Side-chain swaps in an antibody Fv modelled against a Rieske domain

The target was a Rieske domain-containing protein from a Poribacteria bacterium, possibly one domain of a longer chain: MSDYTTVTKTSAIREGRGKAFTINGRRIAIFNENGEFCAVDNTCPHALGSLGRGRIRNGIAVCPVHGYAYDTKTGECQTDPRLRVRTYPVIVEDEEIKVEVKSDA

The starting binder was an antibody Fv: VH: EVQLVESGGGLVQPGGSLRLSCAASGFNILFFIMHWVRQAPGKGLEWVASIMAVLEDTSYADSVKGRFTISADTSKNTAYLQMNSLRAEDTAVYYCARLGEGYLAYWGQGTLVTVSS VL: DIQMTQSPSSLSASVGDRVTITCRASQSIGYGLAWYQQKPGKAPKLLIYSASTLGSGVPSRFSGSRSGTDFTLTISSLQPEDFATYYCQQALFLTSTFGQGTKVEIK

Backbone model:
Amino acid sequence: MSDYTTVTKTSAIREGRGKAFTINGRRIAIFNENGEFCAVDNTCPHALGSLGRGRIRNGIAVCPVHGYAYDTKTGECQTDPRLRVRTYPVIVEDEEIKVEVKSDA
Amino acid sequence: EVQLVESGGGLVQPGGSLRLSCAASGFNILFFIMHWVRQAPGKGLEWVASIMAVLEDTSYADSVKGRFTISADTSKNTAYLQMNSLRAEDTAVYYCARLGEGYLAYWGQGTLVTVSS
Amino acid sequence: DIQMTQSPSSLSASVGDRVTITCRASQSIGYGLAWYQQKPGKAPKLLIYSASTLGSGVPSRFSGSRSGTDFTLTISSLQPEDFATYYCQQALFLTSTFGQGTKVEIK
Repeated sequence: MSDYTTVTKTSAIREGRGKAFTINGRRIAIFNENGEFCAVDNTCPHALGSLGRGRIRNGIAVCPVHGYAYDTKTGECQTDPRLRVRTYPVIVEDEEIKVEVKSDA
Repeated sequence: EVQLVESGGGLVQPGGSLRLSCAASGFNILFFIMHWVRQAPGKGLEWVASIMAVLEDTSYADSVKGRFTISADTSKNTAYLQMNSLRAEDTAVYYCARLGEGYLAYWGQGTLVTVSS
Repeated sequence: DIQMTQSPSSLSASVGDRVTITCRASQSIGYGLAWYQQKPGKAPKLLIYSASTLGSGVPSRFSGSRSGTDFTLTISSLQPEDFATYYCQQALFLTSTFGQGTKVEIK
């Protein structure tokens, strides 16, 4: 609760798409699928592509560089099971997307 | 182990149609980009089409746009290439491939399509 | 769109020779280039990926290098089994581009 940051409005991220944000020093991709929002690390661990420039479908975010696919609920890579991304709690209040990124203090 | 098995090739007259199948095993095609690549007799490799089934996204070489359609049936773990309005220059061995980084790259054995009167 | 210009189109060499094949990308592709070997009647076999990383089971006489948009496949000491056609390949997300191929003939 204490580390939730208001990031943007729900209208800023098109359905089926993502967008990258810097939140508490971390690059985080936020995706909109059917009005539901999820957040994962923006950097694809395979080749450092931007997941936020990719697409989402059926809970799977796909990196636009080589097509590596990540389950946005678990963070697990479906393309290579040795890879994963972190996931972040998301809440939506009054059409504002808020993401919890705990401080590294 | 990963396997890709093409089928559906054969002899067809110009203007005809064929449907190629690529049965995959050892992985779920939903999460991989699947490709068709062809090679005319004595010629080099030519990319034809690709599909990323999880996104329902496809791409085609200019030489086949409007005539060929790539699709996937993920319940059968199979990719397809529907080839319409076939021409003599479409004569080739057609490979199904999962292209990518080295440990992810796999090719089938190929299926011959001959377009001739 | 990215074009891959491969050279030479063919070459003849003796067993033991050093063979060099080049491929130029029309724009930067980083290290996103693979080299394939194809023998008659068979599907292509991966040799090199990420410009310089050997594929599994590939002999160490094969190597790849990059200088900007120029990529090189080298066979340090040509063997009789290396008679084949070689292709460079680049893949973007849903597209792929192959070089024209280089046929290596052993004298």

The site comprised the target's strand residues Arg55, Arg57, Ile60, Val62, Cys63, Gly67, Tyr68 and Ala69 and its loop residues His46, Asn58, Pro64, Val65, His66, Gln78 and Thr79. The starting Fv met it through CDR-H1, CDR-H2 and CDR-L3. Binder residues are prefixed H: (heavy) or L: (light), target residues have no prefix, and numbering is sequential along each chain.

All structures and binding effects described here were inferred by computation, and none was observed experimentally. Each mutant was built on, and compared with, the best design up to that point, called the template.

(1) L:F93S replaced a CDR-L3 phenylalanine that lay against Val62, Pro64 and Gly67. The swap was predicted to be a major setback, and the template was kept. The mutant could not be placed on the target with confidence, so its contacts were unknown. Serine is small and polar, and it probably left bare the largely nonpolar patch that the ring had covered.

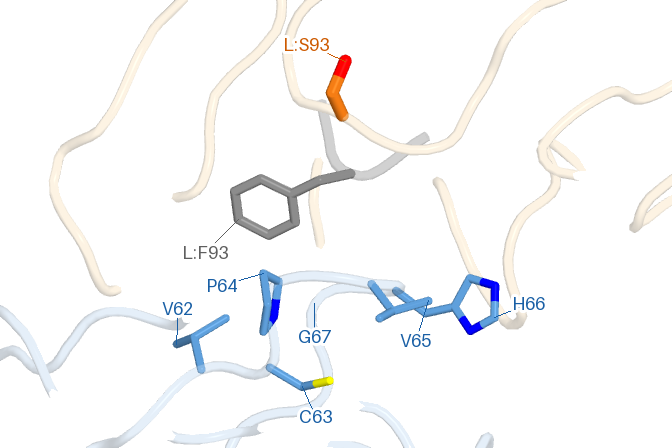
L:F93S beside target residues Val62 to Gly67, with the old side chain in gray, the new one in orange and the target's residues in blue. Throughout, dashed lines are the polar contacts of just the one model drawn; some don't hold up in repeat predictions, and the text doesn't count them.

(2) H:L55I/H:Y103K changed a CDR-H2 leucine that rested on Arg55 and Val62, along with a CDR-H3 tyrosine that had no stable target contact. The pair produced much weaker predicted binding and was dropped. No reliable binding geometry emerged. Isoleucine branches closer to the backbone than leucine and may have fitted poorly, or lysine may have unsettled CDR-H3; the two effects could not be separated.

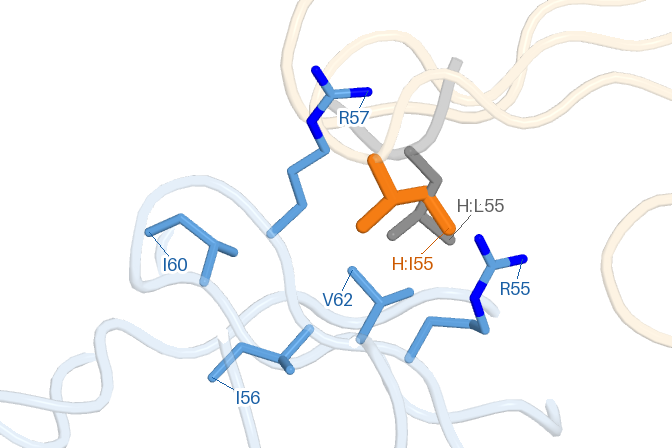
H:L55I with target residues Arg55, Arg57, Ile60 and Val62.

(3) H:F32Y/H:L104N added a hydroxyl to the CDR-H1 ring that lay on Thr79 and replaced a CDR-H3 leucine with no lasting hold on the target. In the model this mutant looked like a large step backward, and neither swap was retained. Its position on the target was uncertain. Both swaps added polarity, which could have been costly either against Thr79 or within the Fv's own packing.

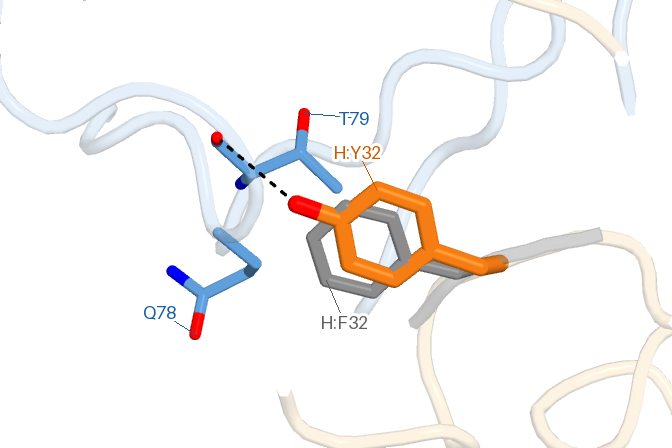
H:F32Y near target residues Gln78 and Thr79.

(4) H:F31L exchanged the CDR-H1 phenylalanine that contacted Ile60 and Gln78 for leucine. Predicted binding fell sharply relative to the template, which stayed in place. The calculation gave no trustworthy arrangement of the complex. Because leucine is also hydrophobic, the result suggested that the size or flat face of the ring was needed to reach across Ile60 and Gln78.

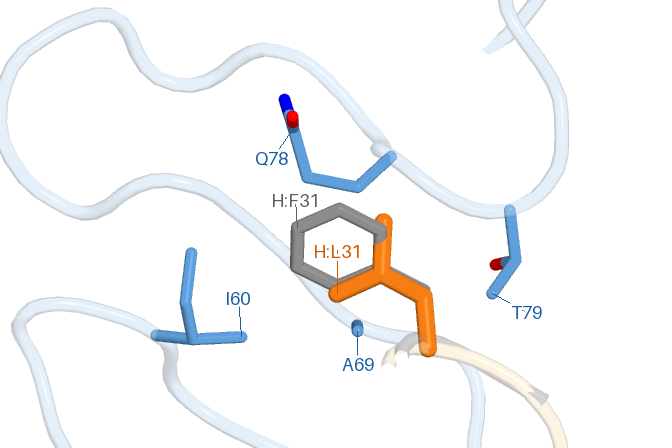
H:F31L with target residues Ile60, Ala69, Gln78 and Thr79.

(5) H:E56F replaced a CDR-H2 glutamate that both lay along Arg57 and formed a salt bridge with it. With this swap, binding was expected to be poorer, and it was not kept. H:Phe56 still leaned on Arg57, but the salt bridge was gone, while elsewhere H:Glu101 gained a hydrogen bond to His46. An aromatic ring can stack on arginine, but here that apparently did not make up for the lost charge pairing.

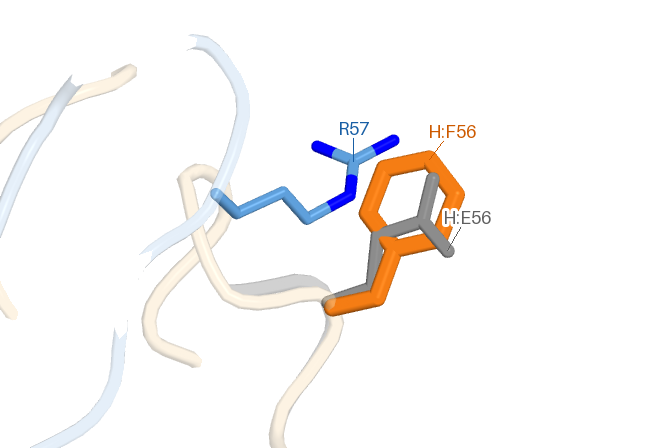
H:E56F next to target residue Arg57.

(6) H:L55F put an aromatic ring in place of the leucine seated on Arg55 and Val62, with no other change. It was predicted to be a severe setback and was discarded. The model did not settle on a dependable complex. The ring was probably too bulky or rigid for the space. Together with mutant 2, this suggested that the position depended on leucine's shape as well as its hydrophobicity.

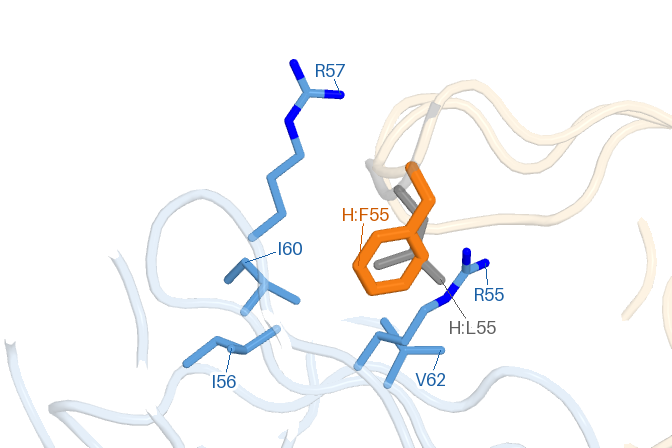
H:L55F with target residues Arg55, Arg57, Ile60 and Val62.

(7) H:V54I lengthened a CDR-H2 valine that touched Ile60 and made a backbone hydrogen bond to Arg57. The swap produced tighter predicted binding, and the mutant became the template. H:Ile54 kept the same interactions and added no new partner. Isoleucine retains valine's branch near the backbone and adds one carbon, so it plausibly filled the space against Ile60 more fully without disturbing the hydrogen bond.

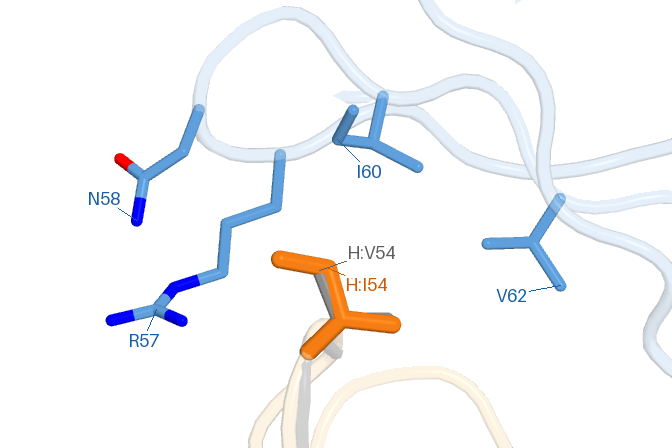
H:V54I among target residues Arg57, Asn58, Ile60 and Val62.

(8) H:I33L/L:G55Q altered a CDR-H1 isoleucine that grazed His66 and Gly67 and a CDR-L2 glycine with no regular target contact. This mutant looked about level with the template in predicted binding and was not adopted. Neither H:Leu33 nor L:Gln55 engaged the target consistently. The faint contact lost at H:33 had probably contributed little, and the glutamine found no partner there for its amide.

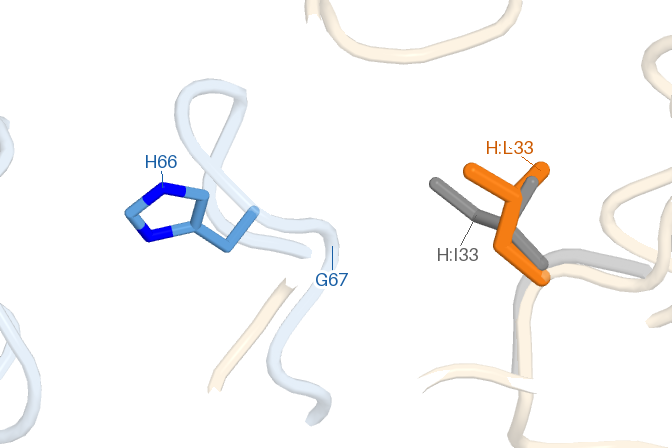
H:I33L near target residues His66 and Gly67.

(9) H:E101G/L:G32D removed a CDR-H3 glutamate that brushed Tyr68 and placed an aspartate at a CDR-L1 glycine that had not engaged the target. Predicted binding rose relative to the template, and both swaps were carried forward. L:Asp32 sat against His66 and hydrogen-bonded to it, while H:Gly101 lightly touched His46, His66 and Tyr68. A carboxylate is a good acceptor for a histidine ring NH, and glycine may have given CDR-H3 room to approach. Neither swap was tested alone, so the gain belonged to the pair.

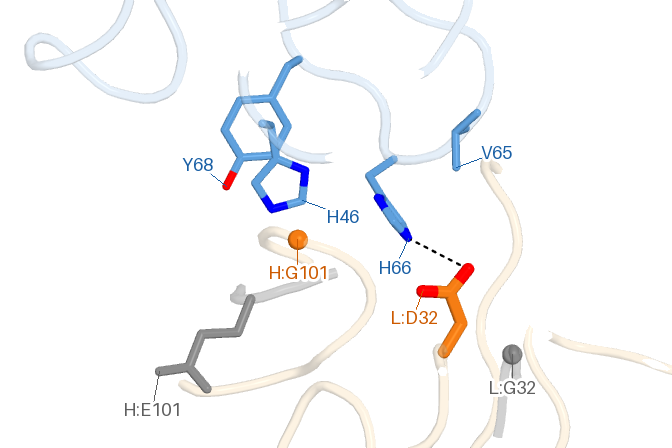
H:E101G/L:G32D with target residues His46, Val65, His66 and Tyr68.

(10) H:I33V/L:F93S shortened the isoleucine that skimmed His66 and Gly67 and again removed the ring lying on Val62, Pro64 and Gly67. In this template L:Phe93 also shared a backbone-to-backbone hydrogen bond with Val65. With these swaps, binding was expected to be poorer, and both were dropped. L:Ser93 kept the backbone bond but lost the packing, and H:Val33 made no persistent contact. Loss of the ring was the likelier cause, given mutant 1, although a contribution from H:I33V could not be excluded.

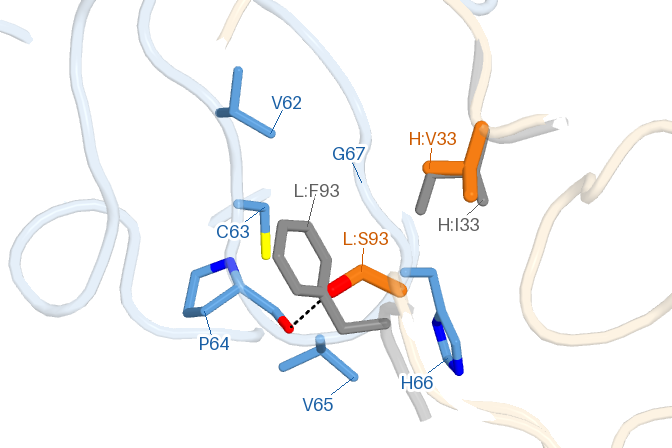
L:F93S/H:I33V with target residues Val62 to Gly67.

(11) H:Y103A cut back a CDR-H3 tyrosine that made no sustained contact with the target. The swap was predicted to be a setback, and the tyrosine was retained. H:Ala103 did not engage the target either, so the contacts did not explain the loss. The ring may have supported the loop or the pairing of the two chains, a role that would also fit the outcome of mutant 2.

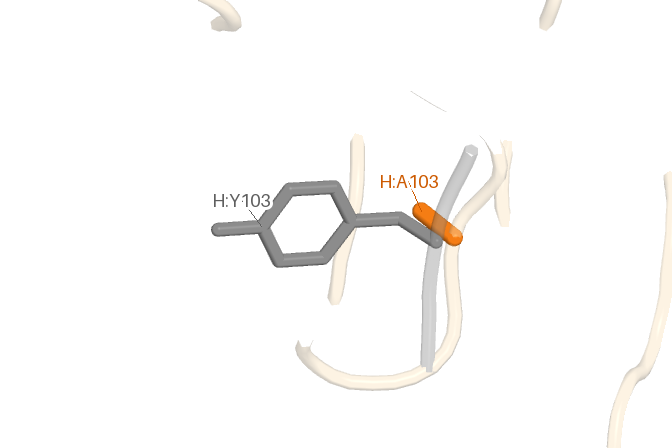
H:Y103A, with no target residue close enough to be drawn.

(12) H:L99Q/H:G100Q placed glutamines at adjacent CDR-H3 positions, where the leucine had no steady hold on the target and the glycine only just reached Tyr68. The pair produced tighter predicted binding, and this mutant became the template. H:Gln100 hydrogen-bonded to Tyr68, the backbone of H:Gly101 gained a hydrogen bond to the same residue, and H:Gln99 grazed His66. Glutamine's length and its ability to donate or accept hydrogen bonds probably suited the tyrosine, though the share of each swap was not isolated.

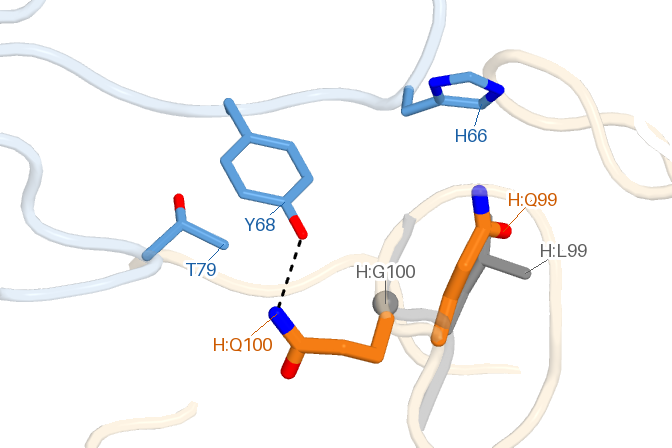
H:L99Q/H:G100Q with target residues His66, Tyr68 and Thr79.

(13) H:G102D/L:F93Y changed a CDR-H3 glycine in marginal contact with His66 and added a hydroxyl to the ring covering Val62, Pro64 and Gly67. In the model the mutant looked essentially equivalent to the template, which was kept. L:Tyr93 lost Val62 but preserved the packing on Pro64 and Gly67 and the backbone bond with Val65. H:Asp102 only brushed His66, and H:Phe31 gained a backbone hydrogen bond to Thr79. The contrast with serine suggested that an aromatic ring was the main requirement at L:93.

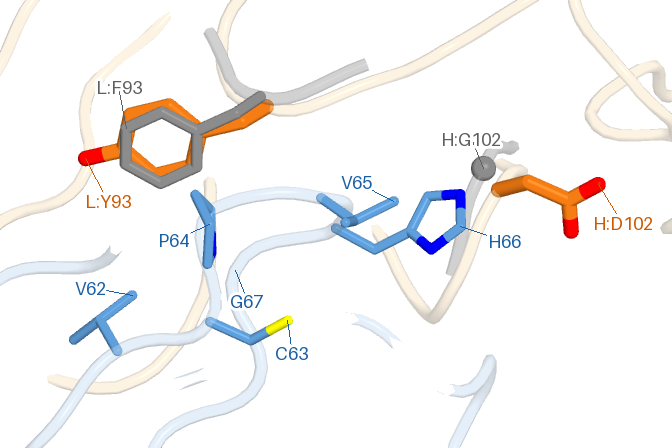
L:F93Y/H:G102D with target residues Val62 to Gly67.

(14) H:I33L, this time alone, replaced the isoleucine at the fringe of His66 and Gly67. Predicted binding was flat relative to the template, and the swap was not taken up. H:Leu33 made the same light contacts. As in mutant 8, the position seemed too loosely engaged for the branching of the side chain to matter.

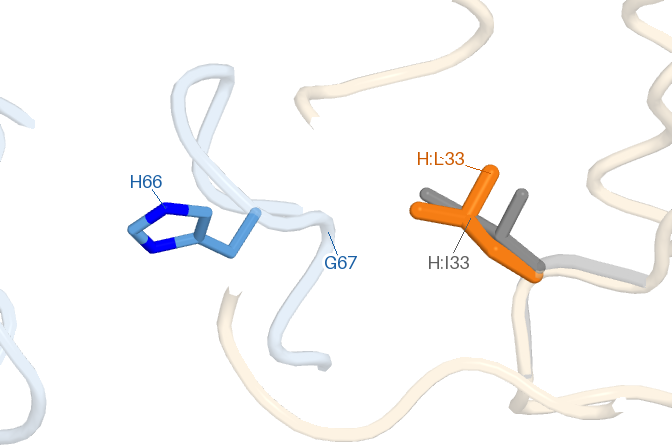
H:I33L beside target residues His66 and Gly67.

(15) H:D57E extended the CDR-H2 aspartate that formed a salt bridge with Arg55. With this swap, binding was expected to be comparable, and the aspartate stayed. H:Glu57 kept the salt bridge and also packed against Arg55, but H:Leu55 lost a backbone hydrogen bond that it made to that arginine in the template. The gain and loss may have cancelled, with either acid supplying the negative charge.

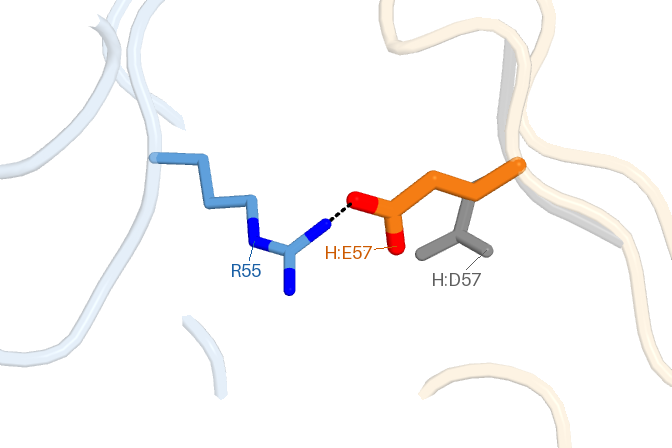
H:D57E next to target residue Arg55.

(16) H:L104F/H:A105D changed two residues at the end of CDR-H3, neither in regular contact with the target. The pair was predicted to make little difference and was not adopted. The new side chains also stayed clear of the target. H:Phe31 again gained a backbone hydrogen bond to Thr79, without evident benefit. Both positions probably lay too far from the site to contribute directly.

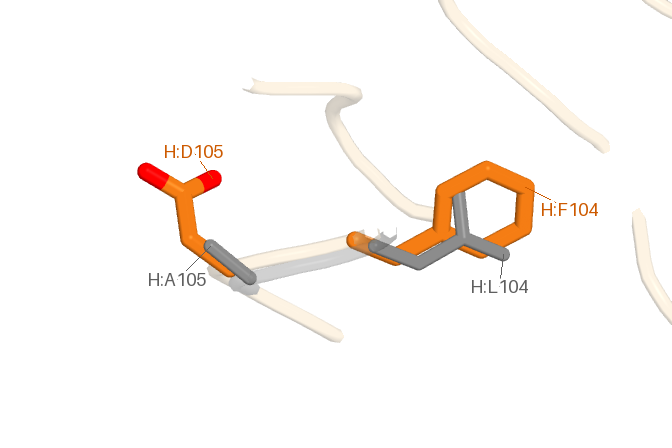
H:L104F/H:A105D, with no target residue near enough to be shown.

The best design overall was mutant 12, which carried H:V54I/H:L99Q/H:G100Q/H:E101G/L:G32D. It was predicted to bind far better than the starting Fv, and its interface was modelled with confidence.

Its sequence was: VH: EVQLVESGGGLVQPGGSLRLSCAASGFNILFFIMHWVRQAPGKGLEWVASIMAILEDTSYADSVKGRFTISADTSKNTAYLQMNSLRAEDTAVYYCARQQGGYLAYWGQGTLVTVSS VL: DIQMTQSPSSLSASVGDRVTITCRASQSIGYDLAWYQQKPGKAPKLLIYSASTLGSGVPSRFSGSRSGTDFTLTISSLQPEDFATYYCQQALFLTSTFGQGTKVEIK

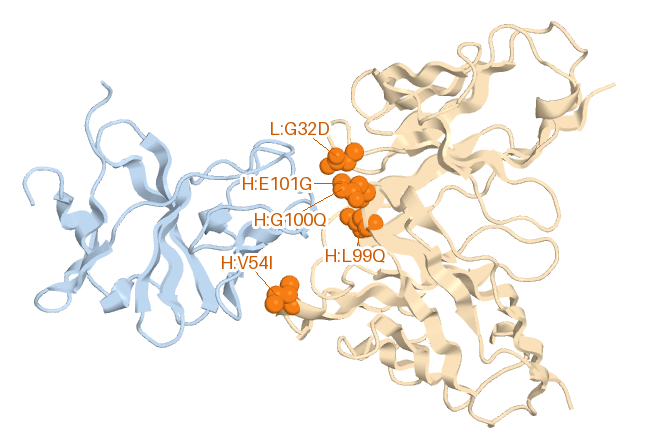
The whole final complex, with the target in pale blue, the binder in pale orange and the side chains that differ from the start as orange spheres.

For this target, the predictions favored close-fitting nonpolar side chains over Ile60, Val62 and Pro64. These were phenylalanine at H:31, isoleucine at H:54, leucine at H:55 and an aromatic ring at L:93. H:Met52 on Val62 and H:Phe32 on Thr79 completed the packing, although the former was never varied and the latter only in a pair. The target's arginines called for acids, with glutamate at H:56 for Arg57 and either aspartate or glutamate at H:57 for Arg55. Hydrogen-bonding partners for His66 and Tyr68 were also favored, supplied by L:Asp32, H:Gln100 and the backbone of H:Gly101, each introduced as part of a pair of swaps.

The predictions argued against shrinking the rings at H:31 and L:93, enlarging H:Leu55, or giving up the charge at H:56. They also favored keeping H:Tyr103 despite its lack of target contact. Caution was indicated for H:L55I/H:Y103K and H:F32Y/H:L104N, where the damaging swap was not identified. Leucine at H:33 and the neutral pairs involving H:102, H:104, H:105 and L:55 offered no predicted gain.